The target is an HNH endonuclease from Cyanophyceae, or possibly one domain of it: MGRHPQVNQRVVLLLKRQKGICPFCRLFFRDRDLLEIDHIIPRSQGGLDEFKNLQLLHRHCHDAKSAKDSR

The starting binder is a nanobody: QVQLVESGGGLVQAGGSLRLSCAASRRTSILLFMAWFRQAPGKEREFVAKISFITGTITYGDSVKGRFTISRDKGKNTVYLQMDSLKPEDTAVYYCAAQFLEGLGGPFLMRYYWGQGTQVTVSS

This is the structural model for those sequences.
């Protein structure tokens, strides 16, 4: 059930671009990892919602980056 | 749930050929790649071939280059392994594996599945 087809398309393209690697921790996405799409430059800091400003992170890396970005 | 079903294994004389197939069931997942591995008795599981369903990129293990060909049938979510010039050393259980990305708009869940395997026996 793909409620957001353009999001699913983006995640596939990000996996290809990143060669299956999380750019925050530099480790491969492994079996049973949870992954989230992240804005490289946060929207709150003027980042645009476009493919070049997107990356795919492990969920825990996304949480760590989000905490860092909030300051 | 994804199920992988291998078929095409059997007994063949050295120098002969076999064609393995693996069909994947899926409905709400994104198939990223499918691969073949093999395991002979008393040995570690060995990578044989991989094909990306995203890019079409194909990779072979060194021991099978030039003799085996992986291909896919996009319409049936099926991959094939054409095995030519078979040797007794190719005797093994051949396993299909597939990587899926699951999820419903995120967060996405990476999943790797294995088939039950099909026996290939190459007699001298």
């Amino acid at each position: 059930m793909g409620r957001h087809p353009q999001v699913n398309q983006r995640v596939v393209l990000l996996l290809k671009r990143q060669k299956g690697i999380c750019p925050f921790c530099r480790l491969f996405f492994r079996d049973r990892d949870l992954l989230e799409i992240d804005h490289i430059i946060p929207r709150s800091q003027g980042g645009l919602d476009e493919f070049k400003n997107l990356q795919l992170l492990h969920r825990h890396c996304h949480d760590a980056k989000s905490a860092k970005d909030s300051r | 749930q994804v199920q992988l079903v291998e078929s095409g294994g059997g007994l063949v004389q050295a120098g002969g050929s076999l064609r393995l197939s693996c069909a994947a069931s899926r409905r709400t997942s994104i198939l990223l790649f499918m691969a073949w591995f093999r395991q002979a008795p008393g040995k570690e599981r060995e990578f044989v071939a991989k094909i990306s369903f995203i890019t079409g990129t194909i990779t072979y293990g060194d021991s099978v280059k030039g003799r085996f060909t992986i291909s896919r049938d996009k319409g049936k979510n099926t991959v094939y392994l054409q095995m030519d010039s078979l040797k007794p050393e190719d005797t093994a259980v051949y396993y299909c594996a597939a990587q899926f990305l699951e999820g419903l708009g995120g967060p996405f869940l990476m999943r790797y599945y294995w088939g039950q395997g099909t026996q290939v026996t190459v007699s001298s």

Let's begin with the site, numbering each chain sequentially rather than by an antibody scheme. A target helix presents Val11, Val12, Leu15 and Lys16, which the nanobody meets with Ile30 and Leu32 from CDR1, Ile54 and Thr55 from CDR2, and Leu101 from CDR3. Nanobody residues 107 to 112 run along target residues Asp31 to Glu36, pairing backbone to backbone.

Every structure and outcome here is a model's prediction, untested by experiment. All mutations are in the nanobody, and each trial is compared with the template, our best design so far.

## Trial 1

With Ile54→Glu, Leu101→Trp, Phe108→Trp and Tyr112→Arg, predicted affinity falls sharply. The model cannot place this variant reliably, so we reason from the old contacts. Ile54 lay against target Val12, an unpromising neighbor for a charge, while both tryptophans add bulk near target Val11.

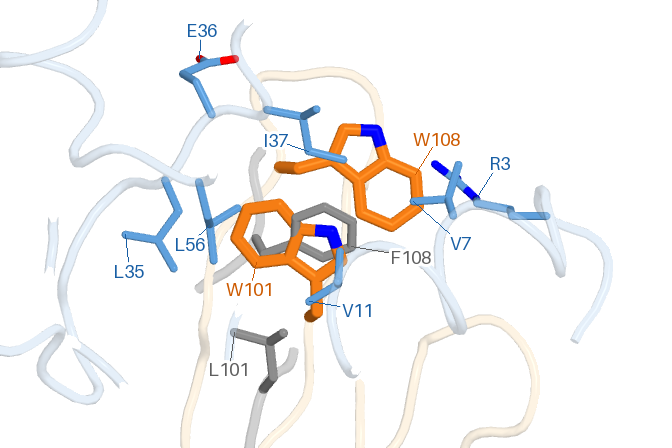
Phe108→Trp and Leu101→Trp near target Val7, Val11 and Ile37, with old side chains gray, new ones orange and target residues blue. Here and below, any dashes link polar atoms that lie close in one sampled model; some don't hold up in repeat predictions, and the text doesn't count them.

## Trial 2

In this binder, Thr28→Gly with Met110→Thr is predicted to reduce binding greatly, leaving no dependable pose. Thr28 had no lasting contact, whereas Met110 touched target Leu15, Arg30 and Leu35. Short, branched threonine lacks methionine's reach, making it the likelier culprit.

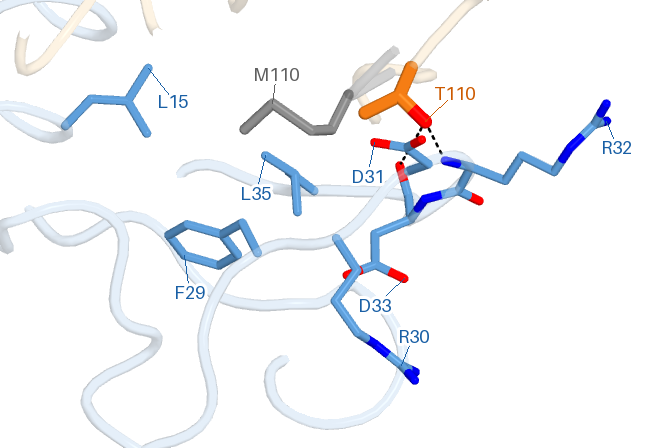
Met110→Thr beside target Leu15, Arg30 and Leu35.

## Trial 3

In terms of predicted binding, combining Thr28→Asn, Leu104→Tyr, Pro107→Ser and Phe108→Leu is neither a gain nor a loss. Ser107 hydrogen-bonds to target Glu36, Tyr104 reaches target Leu34, and Leu108 keeps the backbone bond to target Leu35. But the nanobody's Arg111 loses its salt bridge to target Asp31, so the effects may cancel. The template stays.

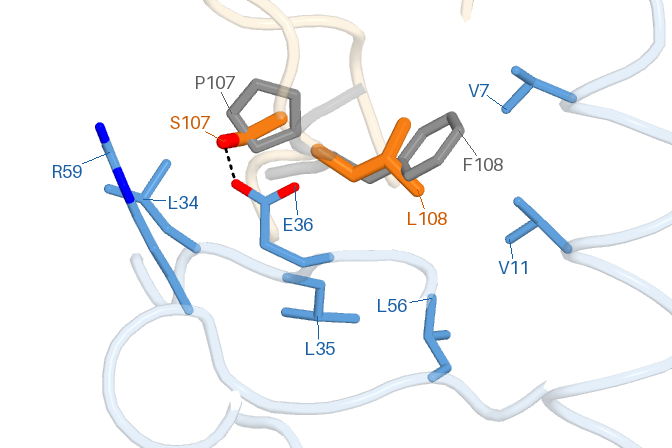
Phe108→Leu and Pro107→Ser near target Val11, Leu35 and Glu36.

## Trial 4

With Thr55→Tyr, Leu101→Lys, Leu104→Ile and Gly105→Leu, computed affinity drops steeply, and the binder's placement becomes uncertain. Lysine brings a charge where leucine met target Val11. Leu105 could also crowd target His4 and Val7, which glycine only grazed.

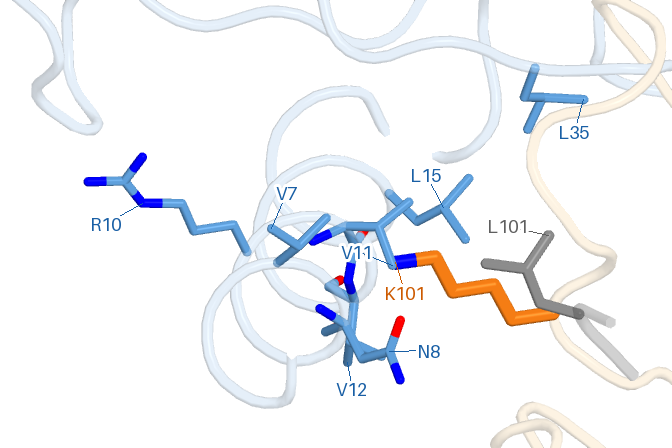
Leu101→Lys laid onto the template's pose, near target Val11, Val12 and Leu15.

## Trial 5

Here, Ile54→Ala, Leu101→Met, Leu104→Trp and Phe108→Thr are predicted to weaken binding severely. No trustworthy pose emerges. Alanine and threonine both remove hydrophobic surface, which plausibly leaves target Val12, Val11 and Ile37 poorly covered.

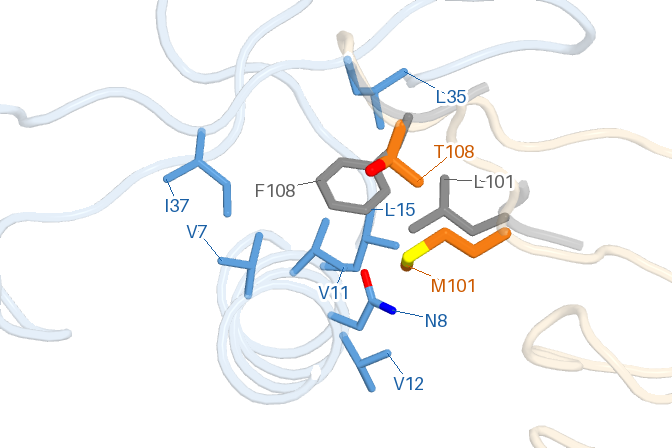
Phe108→Thr and Leu101→Met laid onto the template's pose, near target Val11 and Ile37.

## Trial 6

For predicted binding, Thr28→Asn with Pro107→Ser is an improvement over the template. Proline merely rested against target Glu36 and Arg59; serine, whose hydroxyl can both donate and accept, hydrogen-bonds to them. Asn28 bonds to the backbone of target Arg3, and the nanobody's Leu101 gains contact with target Leu15. Either mutation could be responsible, and we carry both forward.

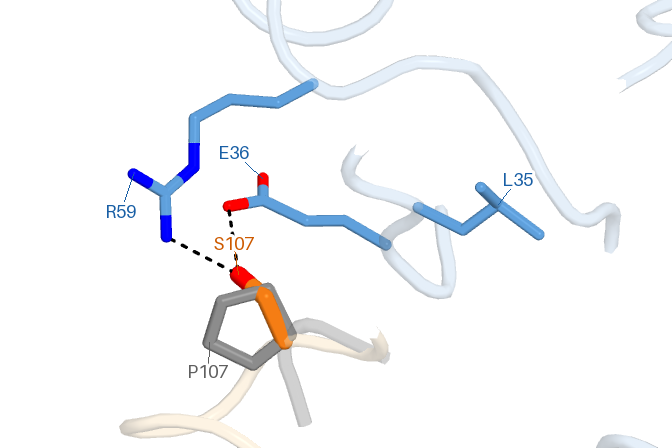
Pro107→Ser beside target Glu36 and Arg59.

## Trial 7

With Phe108→Trp and Arg111→Pro, modelled affinity falls. Tryptophan actually touches more of the target, even hydrogen-bonding to its Asn8, and proline removes a positive charge beside target Arg32. Yet Leu101, Leu109 and Met110 in the nanobody lose their respective contacts with target Leu15, Arg32 and Arg30. Bulk or backbone stiffness may be unsettling the loop.

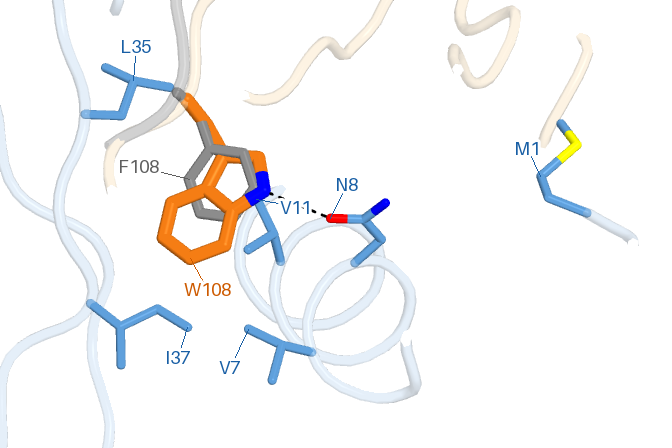
Phe108→Trp among target Val7, Asn8, Val11 and Ile37.

## Trial 8

In this binder, Leu32→Arg with Leu109→Met is expected to cut binding sharply. Met109 preserves leucine's contacts with target Arg32 and Leu34. The nanobody's new arginine, however, abandons target Leu15 and only skims target Gly20 and Phe29. That suggests a long, charged side chain fits badly here.

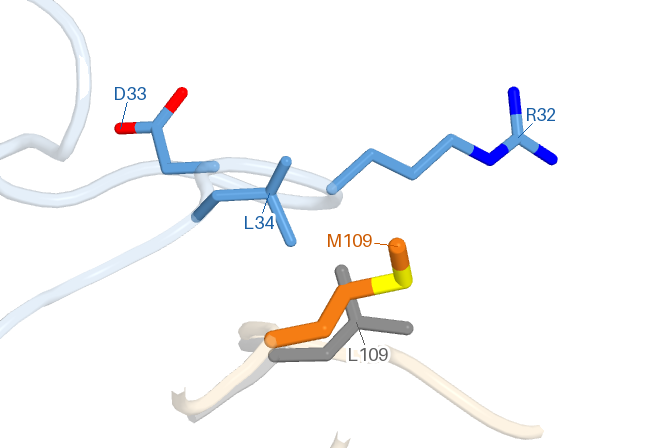
Leu109→Met beside target Arg32 and Leu34.

## Trial 9

In terms of predicted binding, Leu101→Phe, Ser107→Pro, Leu109→Ala and Tyr112→Phe together are a large step backward. The pose is unresolved, but we know that proline cannot make serine's hydrogen bonds, and alanine offers little to target Arg32 and Leu34.

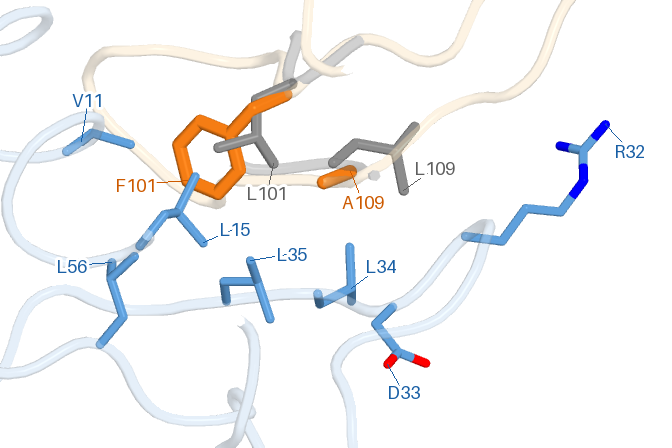
Leu101→Phe and Leu109→Ala near target Leu15, Arg32 and Leu34.

## Trial 10

With Thr55→Leu and Phe108→Asp, predicted affinity plunges. Leu55 still touches target Lys16. Asp108 keeps the backbone bond and forms a salt bridge with target Arg3, but gives up phenylalanine's contacts with target Val11 and Ile37. The ion pair is probably poor compensation for uncovering that hydrophobic patch.

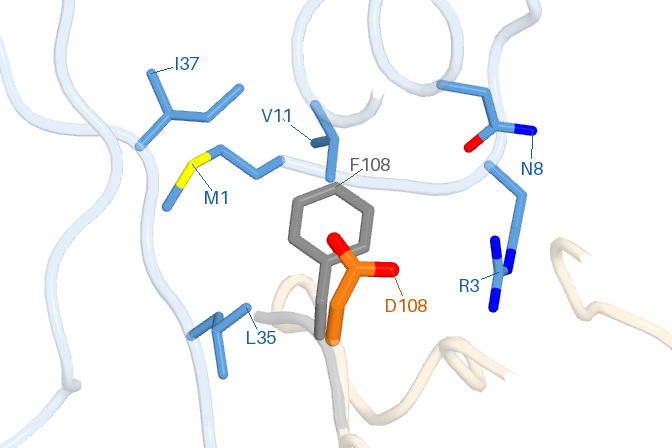
Phe108→Asp near target Arg3, Val11 and Ile37.

## Trial 11

Together, Ile54→Thr, Thr55→Val, Gly103→Thr and Leu109→Asp are predicted to reduce binding heavily, with no reliable docking. Aspartate might seem a good partner for target Arg32, but Leu109 also covered target Leu34. Losing that cover may matter, as may putting a polar group by target Val12.

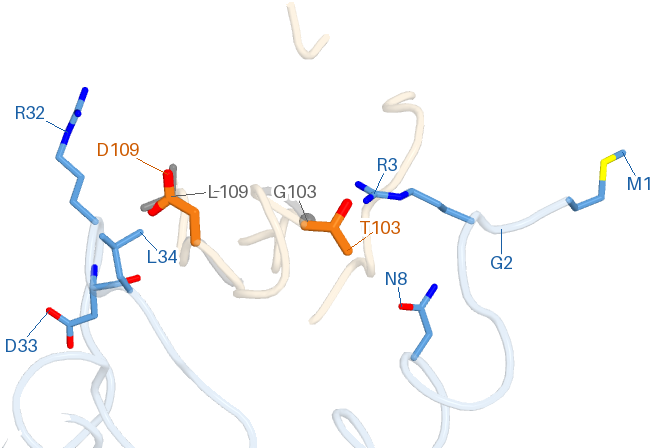
Leu109→Asp and Gly103→Thr near target Gly2, Arg32 and Leu34.

## Trial 12

For computed binding, Leu101→Asn with Phe108→Val is a major setback. Again the model finds no convincing pose. Asparagine is a polar replacement beside target Leu15, and valine may be too short to span target Val11 and Ile37.

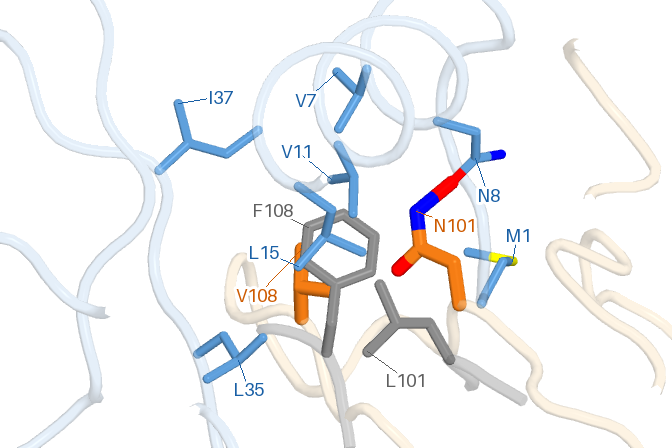
Phe108→Val and Leu101→Asn near target Val11, Leu15 and Ile37.

## Trial 13

With Ile30→Val, Ile54→Gln, Leu104→Lys and Phe108→Pro, expected affinity falls a long way. Val30 touches target Asn8 instead of Val11 and Val12, Pro108 no longer reaches target Ile37, and Lys104 finds no steady partner. Gln54 stays against target Val12, but is polar. The likely cost is thinner hydrophobic coverage.

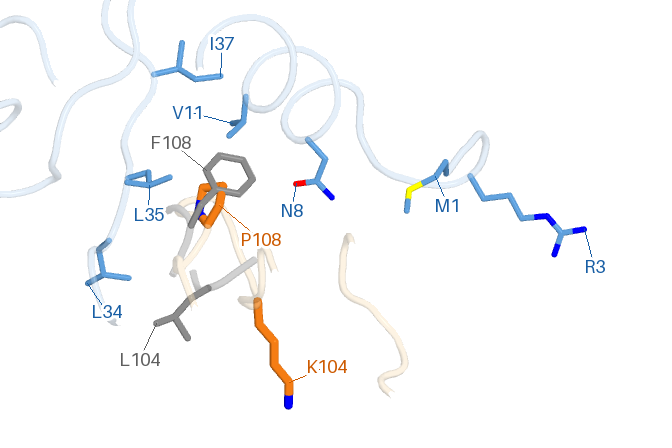
Phe108→Pro and Leu104→Lys near target Val11, Leu34 and Ile37.

## Trial 14

In this binder, Phe33→Ser, Gly56→Asp, Gln99→Leu and Phe108→Leu are predicted to boost binding. Only Leu108 steadily touches the target, keeping its Val11, trading Ile37 for Met1 and Leu35, and retaining the backbone bond. Elsewhere, the nanobody's Arg111 is no longer close to target Arg32, perhaps easing repulsion, although contacts with target Leu15 and Lys16 are lost. The contacts do not clearly explain the gain. All four mutations enter the template.

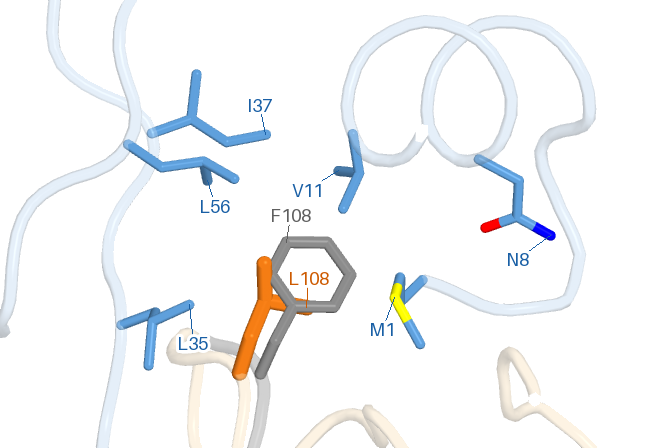
Phe108→Leu near target Met1, Val11 and Leu35.

## Trial 15

In terms of predicted binding, Leu32→Thr with Leu104→Tyr is a step forward. Tyrosine's broad ring lies against target Leu34, which leucine only brushed. Thr32 largely releases target Leu15, but the pose shifts and the nanobody's Ile30 and Ile54 move onto it, leaving target Asn8 and Val12 respectively. The smaller residue may permit that rearrangement, though we cannot separate the two effects. We keep both mutations.

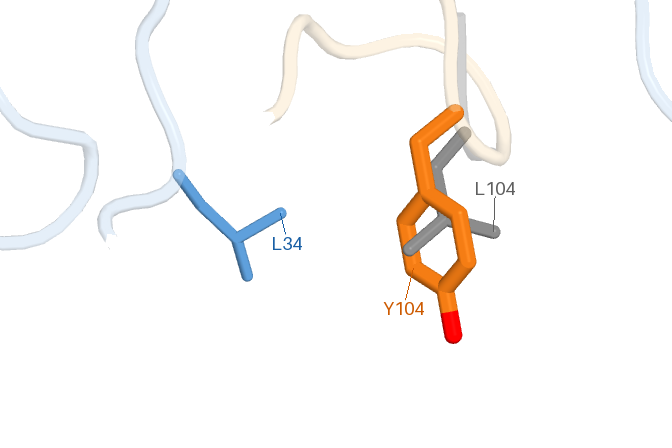
Leu104→Tyr beside target Leu34.

## Trial 16

With Glu102→Met and Ser107→Tyr, modelled affinity stays about where it was. Position 102 still only grazes target Val7. Tyr107 lies against target Glu36 and Arg59 in place of serine's hydrogen bonds, suggesting that ring contact can substitute for them. The template is unchanged.

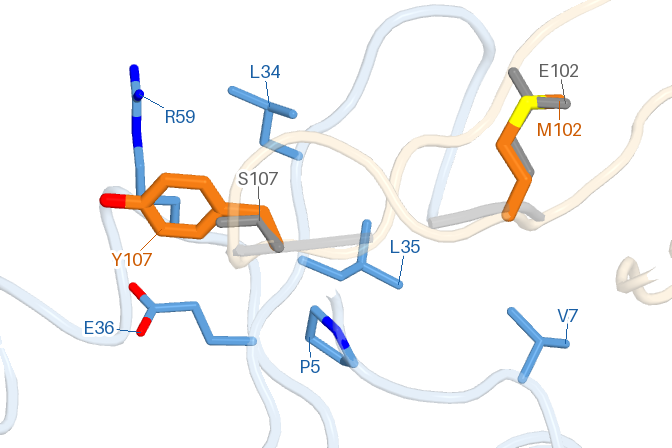
Ser107→Tyr and Glu102→Met near target Val7, Glu36 and Arg59.

## Trial 17

Here, Leu101→Phe with Tyr112→Arg is predicted to reduce binding drastically. Arg112 keeps tyrosine's contact and backbone hydrogen bond with target Asp31. Phe101 stays on target Leu15 but exchanges Leu35 for Val11, while the nanobody's Ile30, Ile54 and Met110 lose target Leu15, Lys19 and Arg30 respectively. The ring may be prying its neighbors away, though arginine could contribute.

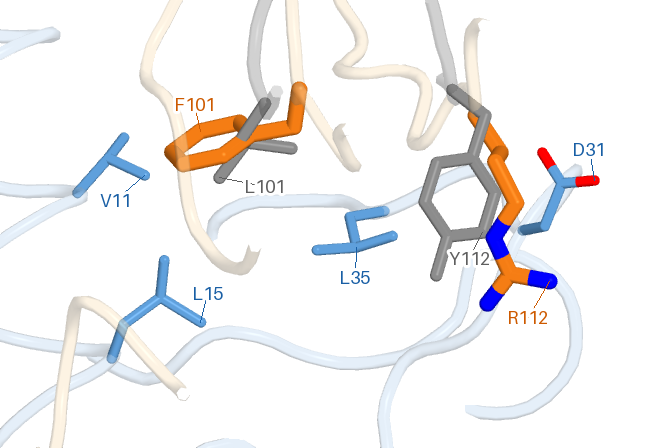
Leu101→Phe and Tyr112→Arg near target Val11, Leu15 and Asp31.

## What the target wants

The best design comes from trial 15, with a confidently modelled interface and predicted binding far better than at the start. It carries Thr28→Asn, Leu32→Thr, Phe33→Ser, Gly56→Asp, Gln99→Leu, Leu104→Tyr, Pro107→Ser and Phe108→Leu.

Here is its sequence: QVQLVESGGGLVQAGGSLRLSCAASRRNSILTSMAWFRQAPGKEREFVAKISFITDTITYGDSVKGRFTISRDKGKNTVYLQMDSLKPEDTAVYYCAALFLEGYGGSLLMRYYWGQGTQVTVSS

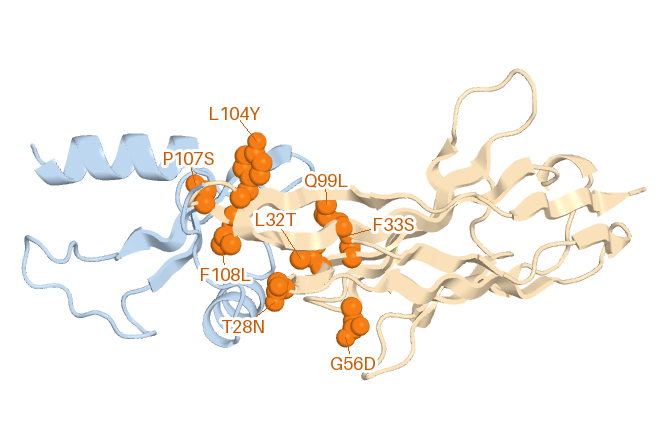
The final complex, with the target pale blue, the binder pale orange and side chains that differ from the start as orange spheres.

So what do the predictions favor? Because mutations always came in groups, each preference is an inference. On the target's helix, they favor aliphatic side chains: the nanobody's Ile30, Ile54 and Leu101 gather around target Leu15. Every variant replacing Ile54 or Leu101 fares far worse, even with another hydrophobic residue.

Along the target's strand, they favor keeping the backbone hydrogen bonds from nanobody Leu108 to target Leu35, Met110 to target Arg32 and Asp33, and Tyr112 to target Asp31. Position 108 suits leucine or phenylalanine, Met110 offers a long nonpolar chain, and Leu109 and Tyr104 cover target Leu34. Position 107 takes serine or tyrosine against target Glu36 and Arg59.

The predictions argue against charges at nanobody positions 32, 54, 101, 108 and 109, larger rings at 101 and 108, and short side chains at 108 to 110. Above all, they disfavor giving up hydrophobic cover on this target for a salt bridge.